Mutating a minibinder against a Burkholderiaceae excisionase family protein

The target was an excisionase family DNA-binding protein from Burkholderiaceae.

Target sequence: MMTKEHVQRSTDEIISTSEAAKLLFVSHPHVLKLIEEGKLPLHHVTGQNRFLRRVDVLDYKAKKKVEAGAFFRTQTEDLNPPDL

Starting minibinder: PSREEARKLLLEVIRELKEVDPEAARIIRNQYIYADSDEEFVKDVIDELELMIKEAKRKGEEKLYRVSKKYREKFIELKENN

Structure prediction before any mutation:
């Protein structure tokens, strides 16, 4: 039986915008744009630093990869690297 | 014609970047993944290529600099002609 601590740690993982940029494999200014446009939920702000939930970033990534998949399946294999 | 042209140019820049810096190619491809329109995609790619130009110049990465500069100009031309 999984403990409350294990579930809480999974849902409470908070990452910086720089870490989010690495997960999405985009530039840091792009992450800031996504937050400003309301596409990535902001968790909190401390000073000048913005923080997000890791699960929210991964959910966004998964959603957008599904939406983009149709385009890449109809293109050459040059656009389908393994981790994109 | 702008949609087909933007996607064709995306394929061109990805192919050239893969020969120079595969991670840069991945970043550019992802501009298309996260854009909600072809217009937004073109603006996002231009911004990203400008960042690559600055970084490549700072690091002395001449091949990345030349490819990034070439395609920033091509995407700007595409944006202005449409």
């Amino acid at each position: 039986m999984m403990t409350k601590e294990h579930v809480q740690r999974s849902t409470d993982e908070i990452i910086s915008t720089s870490e989010a940029a690495k997960l999405l494999f985009v530039s840091h200014p792009h992450v800031l744009k996504l937050i400003e446009e309301g596409k990535l939920p902001l968790h909190h702000v401390t000073g000048q630093n913005r923080f997000l939930r890791r699960v929210d970033v991964l959910d966004y990534k998964a959603k957008k990869k599904v939406e983009a998949g149709a385009f890449f399946r109809t293109q050459t294999e040059d656009l389908n690297p393994p981790d994109l | 014609p702008s949609r087909e042209e933007a996607r064709k140019l995306l394929l061109e820049v990805i192919r050239e970047l893969k020969e120079v810096d595969p991670e840069a190619a991945r970043i550019i491809r992802n501009q298309y993944i996260y854009a909600d329109s072809d217009e937004e995609f073109v603006k996002d790619v231009i911004d990203e290529l400008e960042l690559m130009i600055k970084e490549a110049k700072r690091k002395g990465e001449e091949k990345l600099y030349r490819v990034s500069k070439k395609y920033r100009e091509k995407f700007i031309e595409l944006k202005e002609n449409n």

All structures here were computed, and each change in binding reflects a prediction about that variant's interface rather than a measurement.

Following the first mutation, E23D, predicted binding to the target was enhanced. The binder's Glu23, in its second helix, had rested against Phe25 in a target loop, and Asp23 did the same. Aspartate keeps the negative charge on a shorter side chain, but the contacts offered no clear reason for the gain. This mutant became the best design so far.

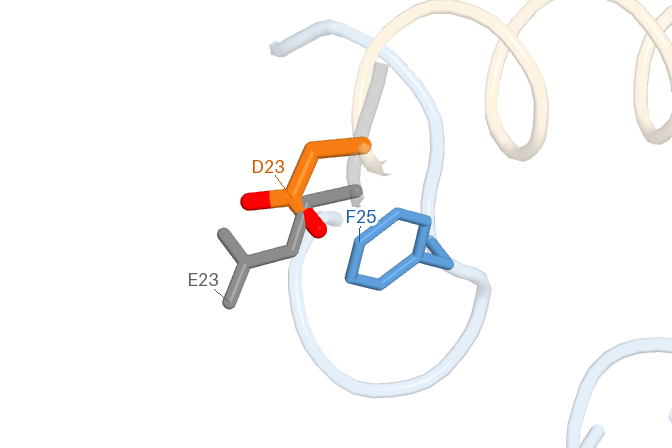
E23D beside the target's Phe25, with the old side chain in gray, the new one in orange and target residues in blue. These views use one predicted model apiece and draw its polar contacts as dashes; the description keeps to bonds found in a majority of the models.

Carrying R26M/R29K, the binder was predicted to bind much like the best design so far. Further along the second helix, Met26 kept arginine's contact with the target's Phe25 and traded a hydrogen bond to the Asp83 backbone for packing against Pro81 and Leu84. Lys29 stayed on the target's Pro81, added Phe72, and hydrogen-bonded to Asn80 and the Leu79 backbone. The extra contacts brought no net benefit, and the pair was not kept.

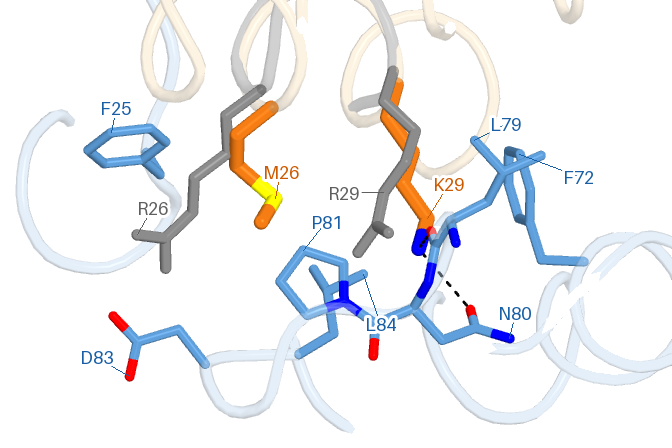
R26M/R29K with the target's Phe25, Phe72 and nearby tail residues, including Pro81 and Leu84.

Predicted affinity for R29K alone went up. Arg29 had leaned on Pro81 in the target's C-terminal tail, whereas Lys29 only grazed Leu84. Elsewhere, the binder's Arg26 gained contact with the target's Leu84, and its Ile33 with the target's Lys65. The slimmer lysine may have let those neighbors settle, and the comparison suggests that Met26 had cancelled its benefit in the previous mutant. R29K was carried forward.

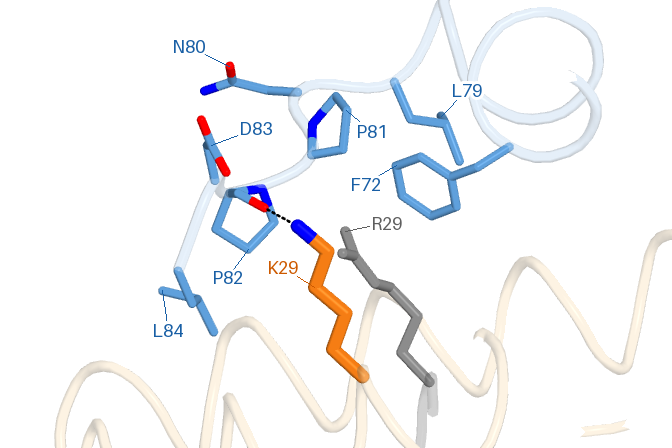
R29K with the target's Phe72 and the tail from Leu79 to Leu84.

The R7Q variant probably bound about as well as the best design so far, according to the prediction. In the binder's first helix, Arg7 had only brushed the target's Phe71, while the shorter, neutral glutamine packed against that ring. The positive charge seemed dispensable here, but the closer fit earned nothing, and the mutation was not kept.

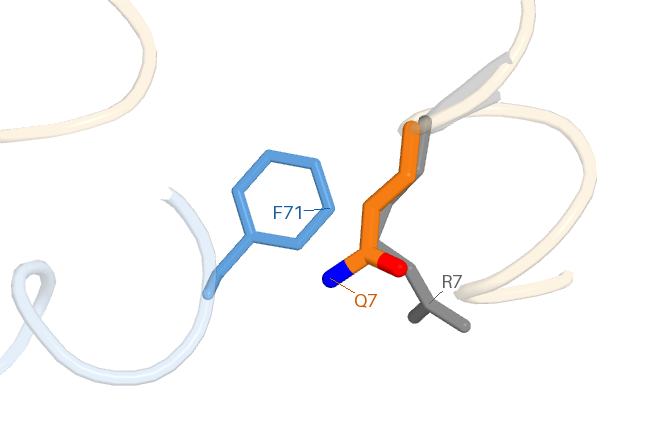
R7Q beside the target's Phe71, with the old binder laid onto the new pose.

With R26I, predicted affinity was diminished relative to the best design so far. The binder's Arg26 had spanned the target's Phe25 and Leu84, and isoleucine held on to Phe25 only. A short, branched side chain has less reach than arginine, so in this setting losing touch with the tail may have been the cost. Arg26 stayed.

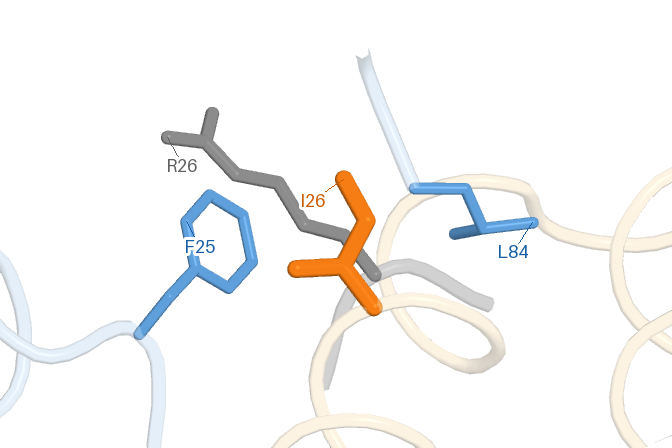
R26I with the target's Phe25 and Leu84.

Following R26E/K43R/E48D, predicted binding was sharply reduced. Glu26 kept the target's Phe25 but lost Leu84. In the binder's third helix, Arg43 just reached the target's Glu37, where lysine had made no lasting contact, and Asp48 retained glutamate's hydrogen bond to Ser27. The binder's Ile33 also came away from the target's Lys65. An acid at position 26 might sit poorly near the target's acidic tail, but the loss could not be pinned on one mutation. None was kept.

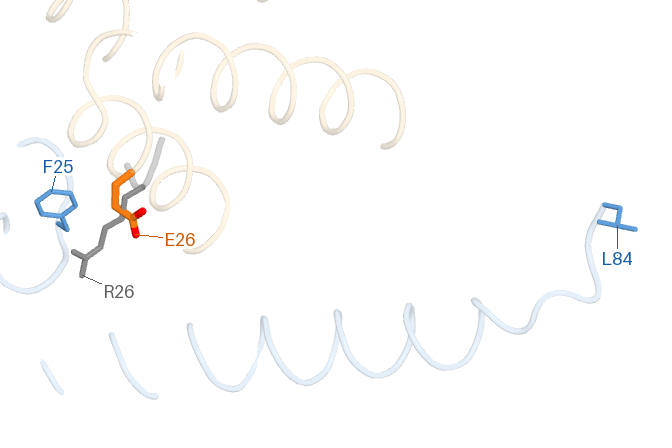
R26E with the target's Phe25 and Leu84.

Carrying N30Q, the binder was predicted to bind far worse than the best design so far. Asn30, in the second helix, had hydrogen-bonded to the target's backbone at both Leu24 and Phe25. Glutamine kept the Leu24 bond but merely packed against Phe25, and the binder's Ile33 lost the target's Lys65. Hydrogen bonds to a backbone demand precise geometry, and one extra methylene probably carried the amide out of position. Asn30 was retained.

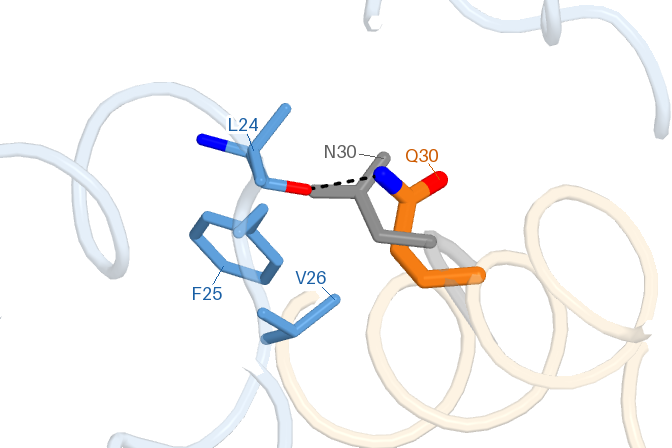
N30Q with the target's Leu24, Phe25 and Val26.

Predicted affinity for the I14F/R26M/L51Q variant went down steeply. In the first helix, Phe14 skimmed the target's Asp78 and Leu79, where isoleucine had had no regular partner. Met26 touched the target's Phe25 but not Leu84. In the third helix, Gln51 gave up leucine's light contact with the target's Ser27 and Pro29, and the binder's Ile33 again left the target's Lys65. A bulky ring may have crowded the binder, or lost nonpolar contact may have mattered, but these effects could not be separated. The mutant was dropped.

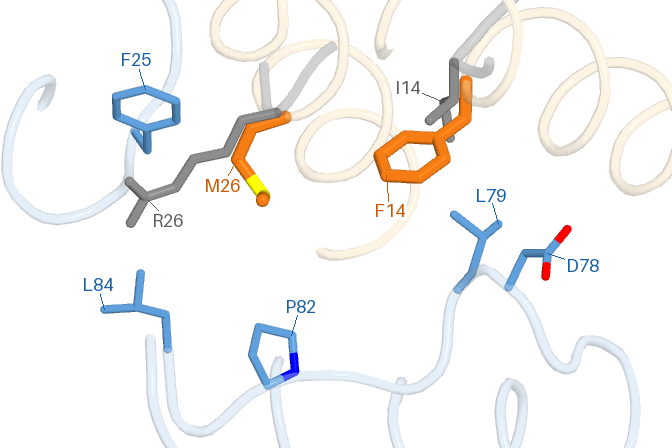
I14F and R26M with the target's Phe25, Asp78, Leu79, Pro82 and Leu84.

The Y34F variant probably bound much worse, going by the prediction. Tyr34, at the end of the binder's second helix, had nestled among the target's Leu24, Val26, His30, Tyr60 and Lys64 and hydrogen-bonded to the Leu24 backbone. Phenylalanine kept most of that packing, added Lys61 and bonded to Tyr60 through its own backbone, but lost His30 and the bond to Leu24. Since the two side chains differ only by a hydroxyl, that group appeared to be an important anchor. Tyr34 stayed.

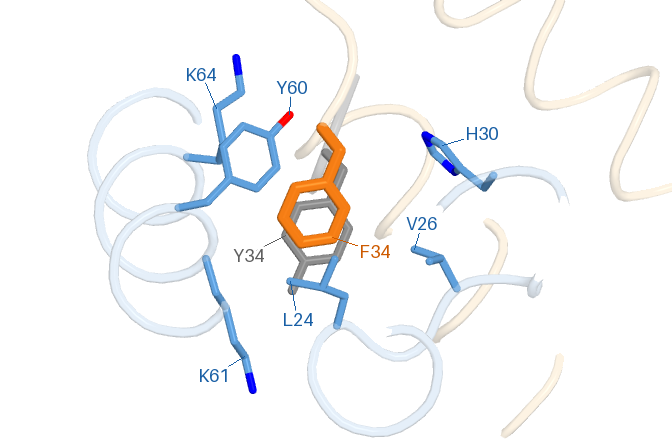
Y34F among the target's Leu24, Val26, His30, Tyr60, Lys61 and Lys64.

With K29F, the predicted affinity of the best design so far was retained. The binder's Lys29 had scarcely met the target's Leu84, while phenylalanine packed against Phe72, Pro81 and Leu84. An aromatic ring suits such nonpolar neighbors, yet the added contact gave no advantage, suggesting that this position tolerated bulk without rewarding it. Lysine remained.

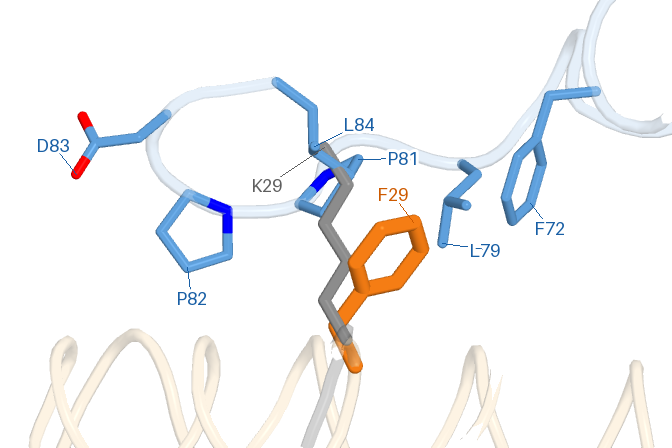
K29F with the target's Phe72 and tail residues including Pro81 and Leu84.

Following R26I/Q31S/D44N, predicted binding was enhanced. This time Ile26 reached both Phe25 and Leu84 on the target. Ser31, in the second helix, gave up glutamine's hydrogen bond to the target's His30 and only lightly touched it. In the third helix, Asn44 replaced aspartate's salt bridge to the target's Lys33 with a hydrogen bond and packed against His30.

The binder's Asp47 took over the salt bridge, its Glu48 gained a bond to the target's Ser27 backbone, and its Ile27 met the target's Val26. A smaller residue at position 31 may have let the helices sit closer. R26I alone had fared worse, so the gain presumably depended on one or both of its companions. All three mutations were carried forward.

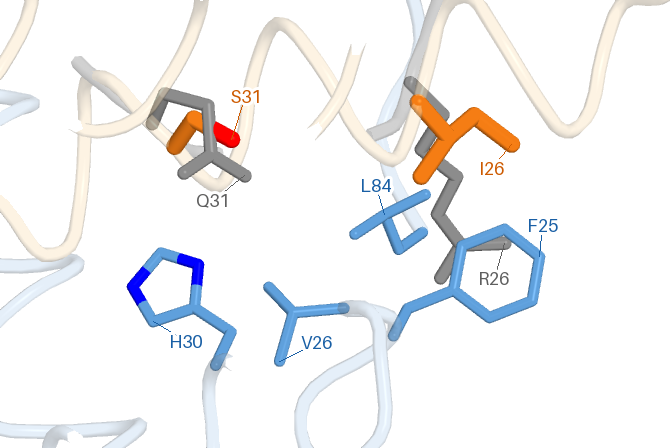
R26I and Q31S with the target's Phe25, Val26, His30 and Leu84.

Carrying K79R, the binder was predicted to bind like the best design so far. This position lies in the binder's fourth helix, and neither lysine nor arginine made lasting contact with the target. The binder's Lys43 came near the target's like-charged Lys33, to no evident effect. A conservative swap away from the interface had little to offer, and it was not kept.

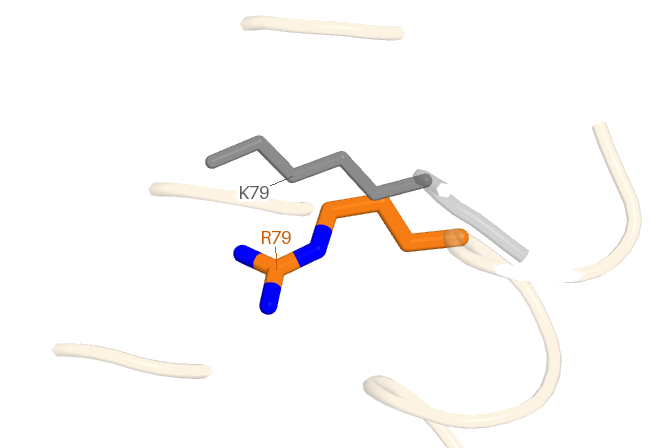
K79R, with no target residue close enough to be drawn.

Predicted affinity for the R7Q/I14L variant went up. Gln7 packed against the target's Phe71, as Arg7 also did by this stage. Leu14 lightly touched the target's Phe72 and Leu79, where isoleucine had made no consistent contact, while the binder's Ile26 let go of the target's Leu84. R7Q had been neutral earlier, which hints that leucine's fit against this nonpolar patch helped, but the background had changed and I14L was never tried alone. Both mutations were carried forward.

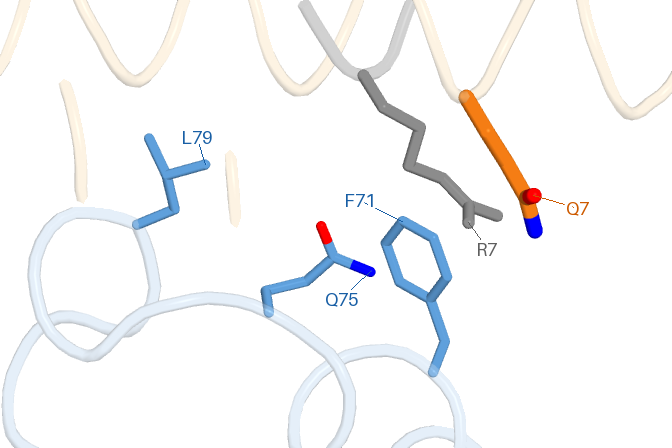
R7Q with the target's Phe71, Gln75 and Leu79.

The Q7E/D23E/K29R variant was predicted to bind much more weakly. Glu7 moved from the target's Phe71 to Phe72, and Glu23 lost aspartate's contact with Phe25. Arg29 kept lysine's contact with the target's Phe72, left Pro81 for Thr76 and Leu79, and hydrogen-bonded to Thr76 and Asn80. Meanwhile the binder's Tyr32 lost the target's Phe71, and its Ile33 lost Lys65. Two of these mutations reversed earlier gains, which may explain much of the drop, though Glu7 could have contributed. The mutant was discarded.

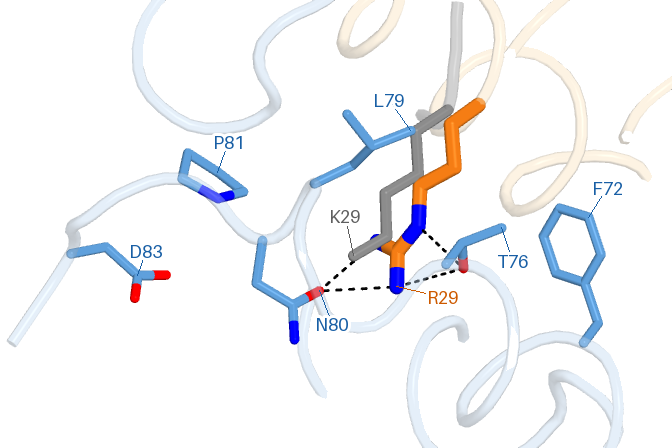
K29R with the target's Phe72, Thr76, Leu79, Asn80, Pro81 and Asp83.

With Y34M, predicted affinity was greatly diminished. Methionine still packed against the target's Leu24, Tyr60 and Lys64 and picked up His30, but it lost Val26 and the hydrogen bond to the Leu24 backbone. The binder's Ile27, Ile33 and Glu48 also lost packing contacts. As with phenylalanine, a nonpolar side chain was evidently not enough, which again pointed to the tyrosine hydroxyl. Tyr34 was kept.

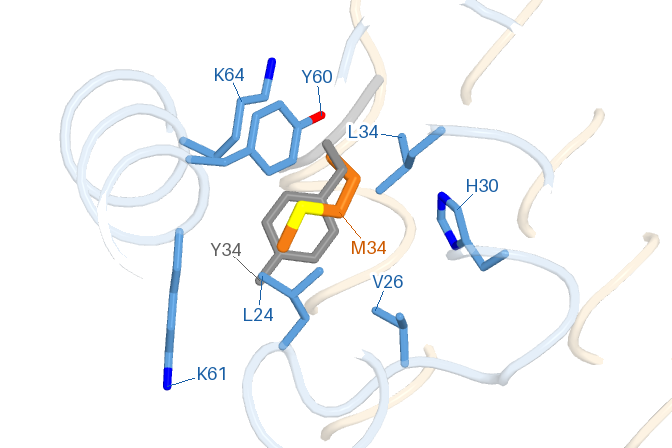
Y34M among target residues including Leu24, Val26, His30, Tyr60 and Lys64.

Following S31Y, predicted binding was severely reduced. The binder's Ser31 had sat just within reach of the target's His30. The tyrosine mutant could not be placed reliably on the target, so its contacts are unknown. A large ring plausibly did not fit where serine and glutamine had, and serine stayed.

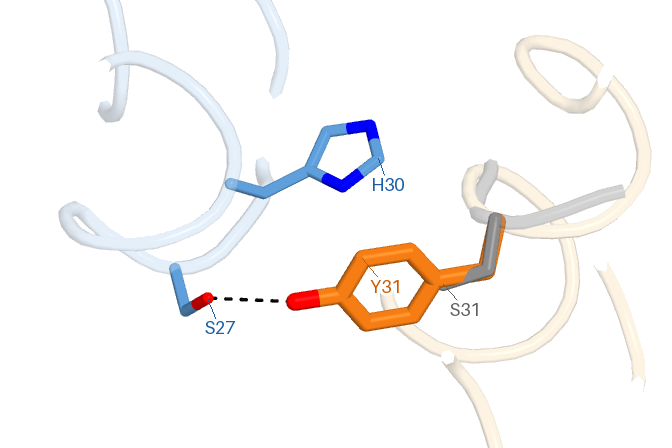
S31Y with the target's Ser27 and His30.

Carrying E48Y, the binder was predicted to bind far worse than the best design so far. From the third helix, Glu48 had hydrogen-bonded to the target's His30 and to both the side chain and backbone of Ser27. Tyrosine still lay against Ser27 but made none of those bonds, and the binder's Asn44 lost its packing on the target's His30. A carboxylate can accept hydrogen bonds from several directions, which a bulky phenol probably could not match. Glu48 remained.

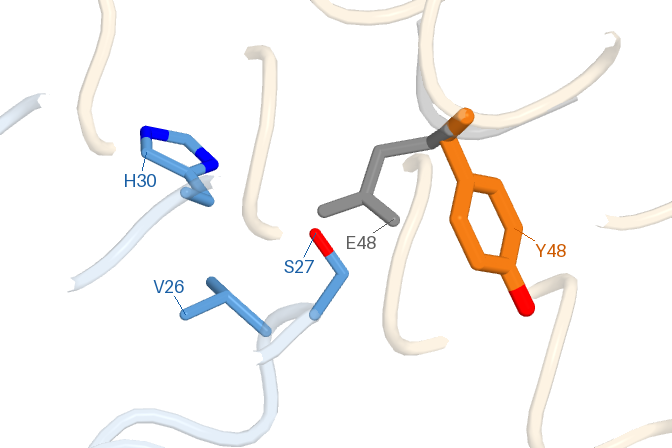
E48Y with the target's Val26, Ser27 and His30.

The best design overall carried R7Q/I14L/E23D/R26I/R29K/Q31S/D44N. It was predicted to bind far better than the starting minibinder, with a confidently modelled interface.

Final sequence: PSREEAQKLLLEVLRELKEVDPDAAIIIKNSYIYADSDEEFVKNVIDELELMIKEAKRKGEEKLYRVSKKYREKFIELKENN

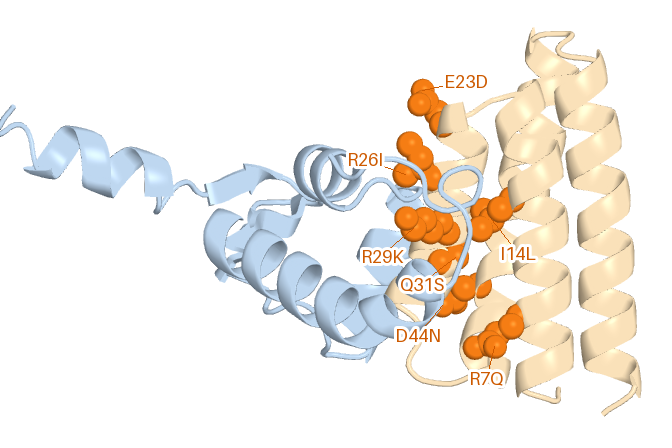
The final complex, with the target in pale blue, the binder in pale orange and side chains that differ from the start as orange spheres.

For this target, the predictions favored precise hydrogen bonding to the stretch from Leu24 to His30. That meant asparagine at binder position 30 and tyrosine at 34, both engaging the target's backbone, and glutamate at 48 facing Ser27 and His30. Lengthening Asn30, removing the hydroxyl at 34 or making position 48 aromatic each carried a large predicted cost.

Around those anchors, the favored design covered the target's Phe25 with Asp23, Ile26 and Ile27, and its Phe71 and Phe72 with Gln7, Leu11, Lys29, Tyr32 and Ile33. The binder's Asp36, Glu40 and Asp47 paired with target lysines, although none of these acids was tested by mutation. Aspartate was preferred to glutamate at position 23, and lysine to arginine at 29. Ile26, Ser31 and Asn44 were favored as a set, as were Gln7 and Leu14. The predictions argued against a bulky ring at position 31, and they did not reliably reward extra contacts with the target's tail.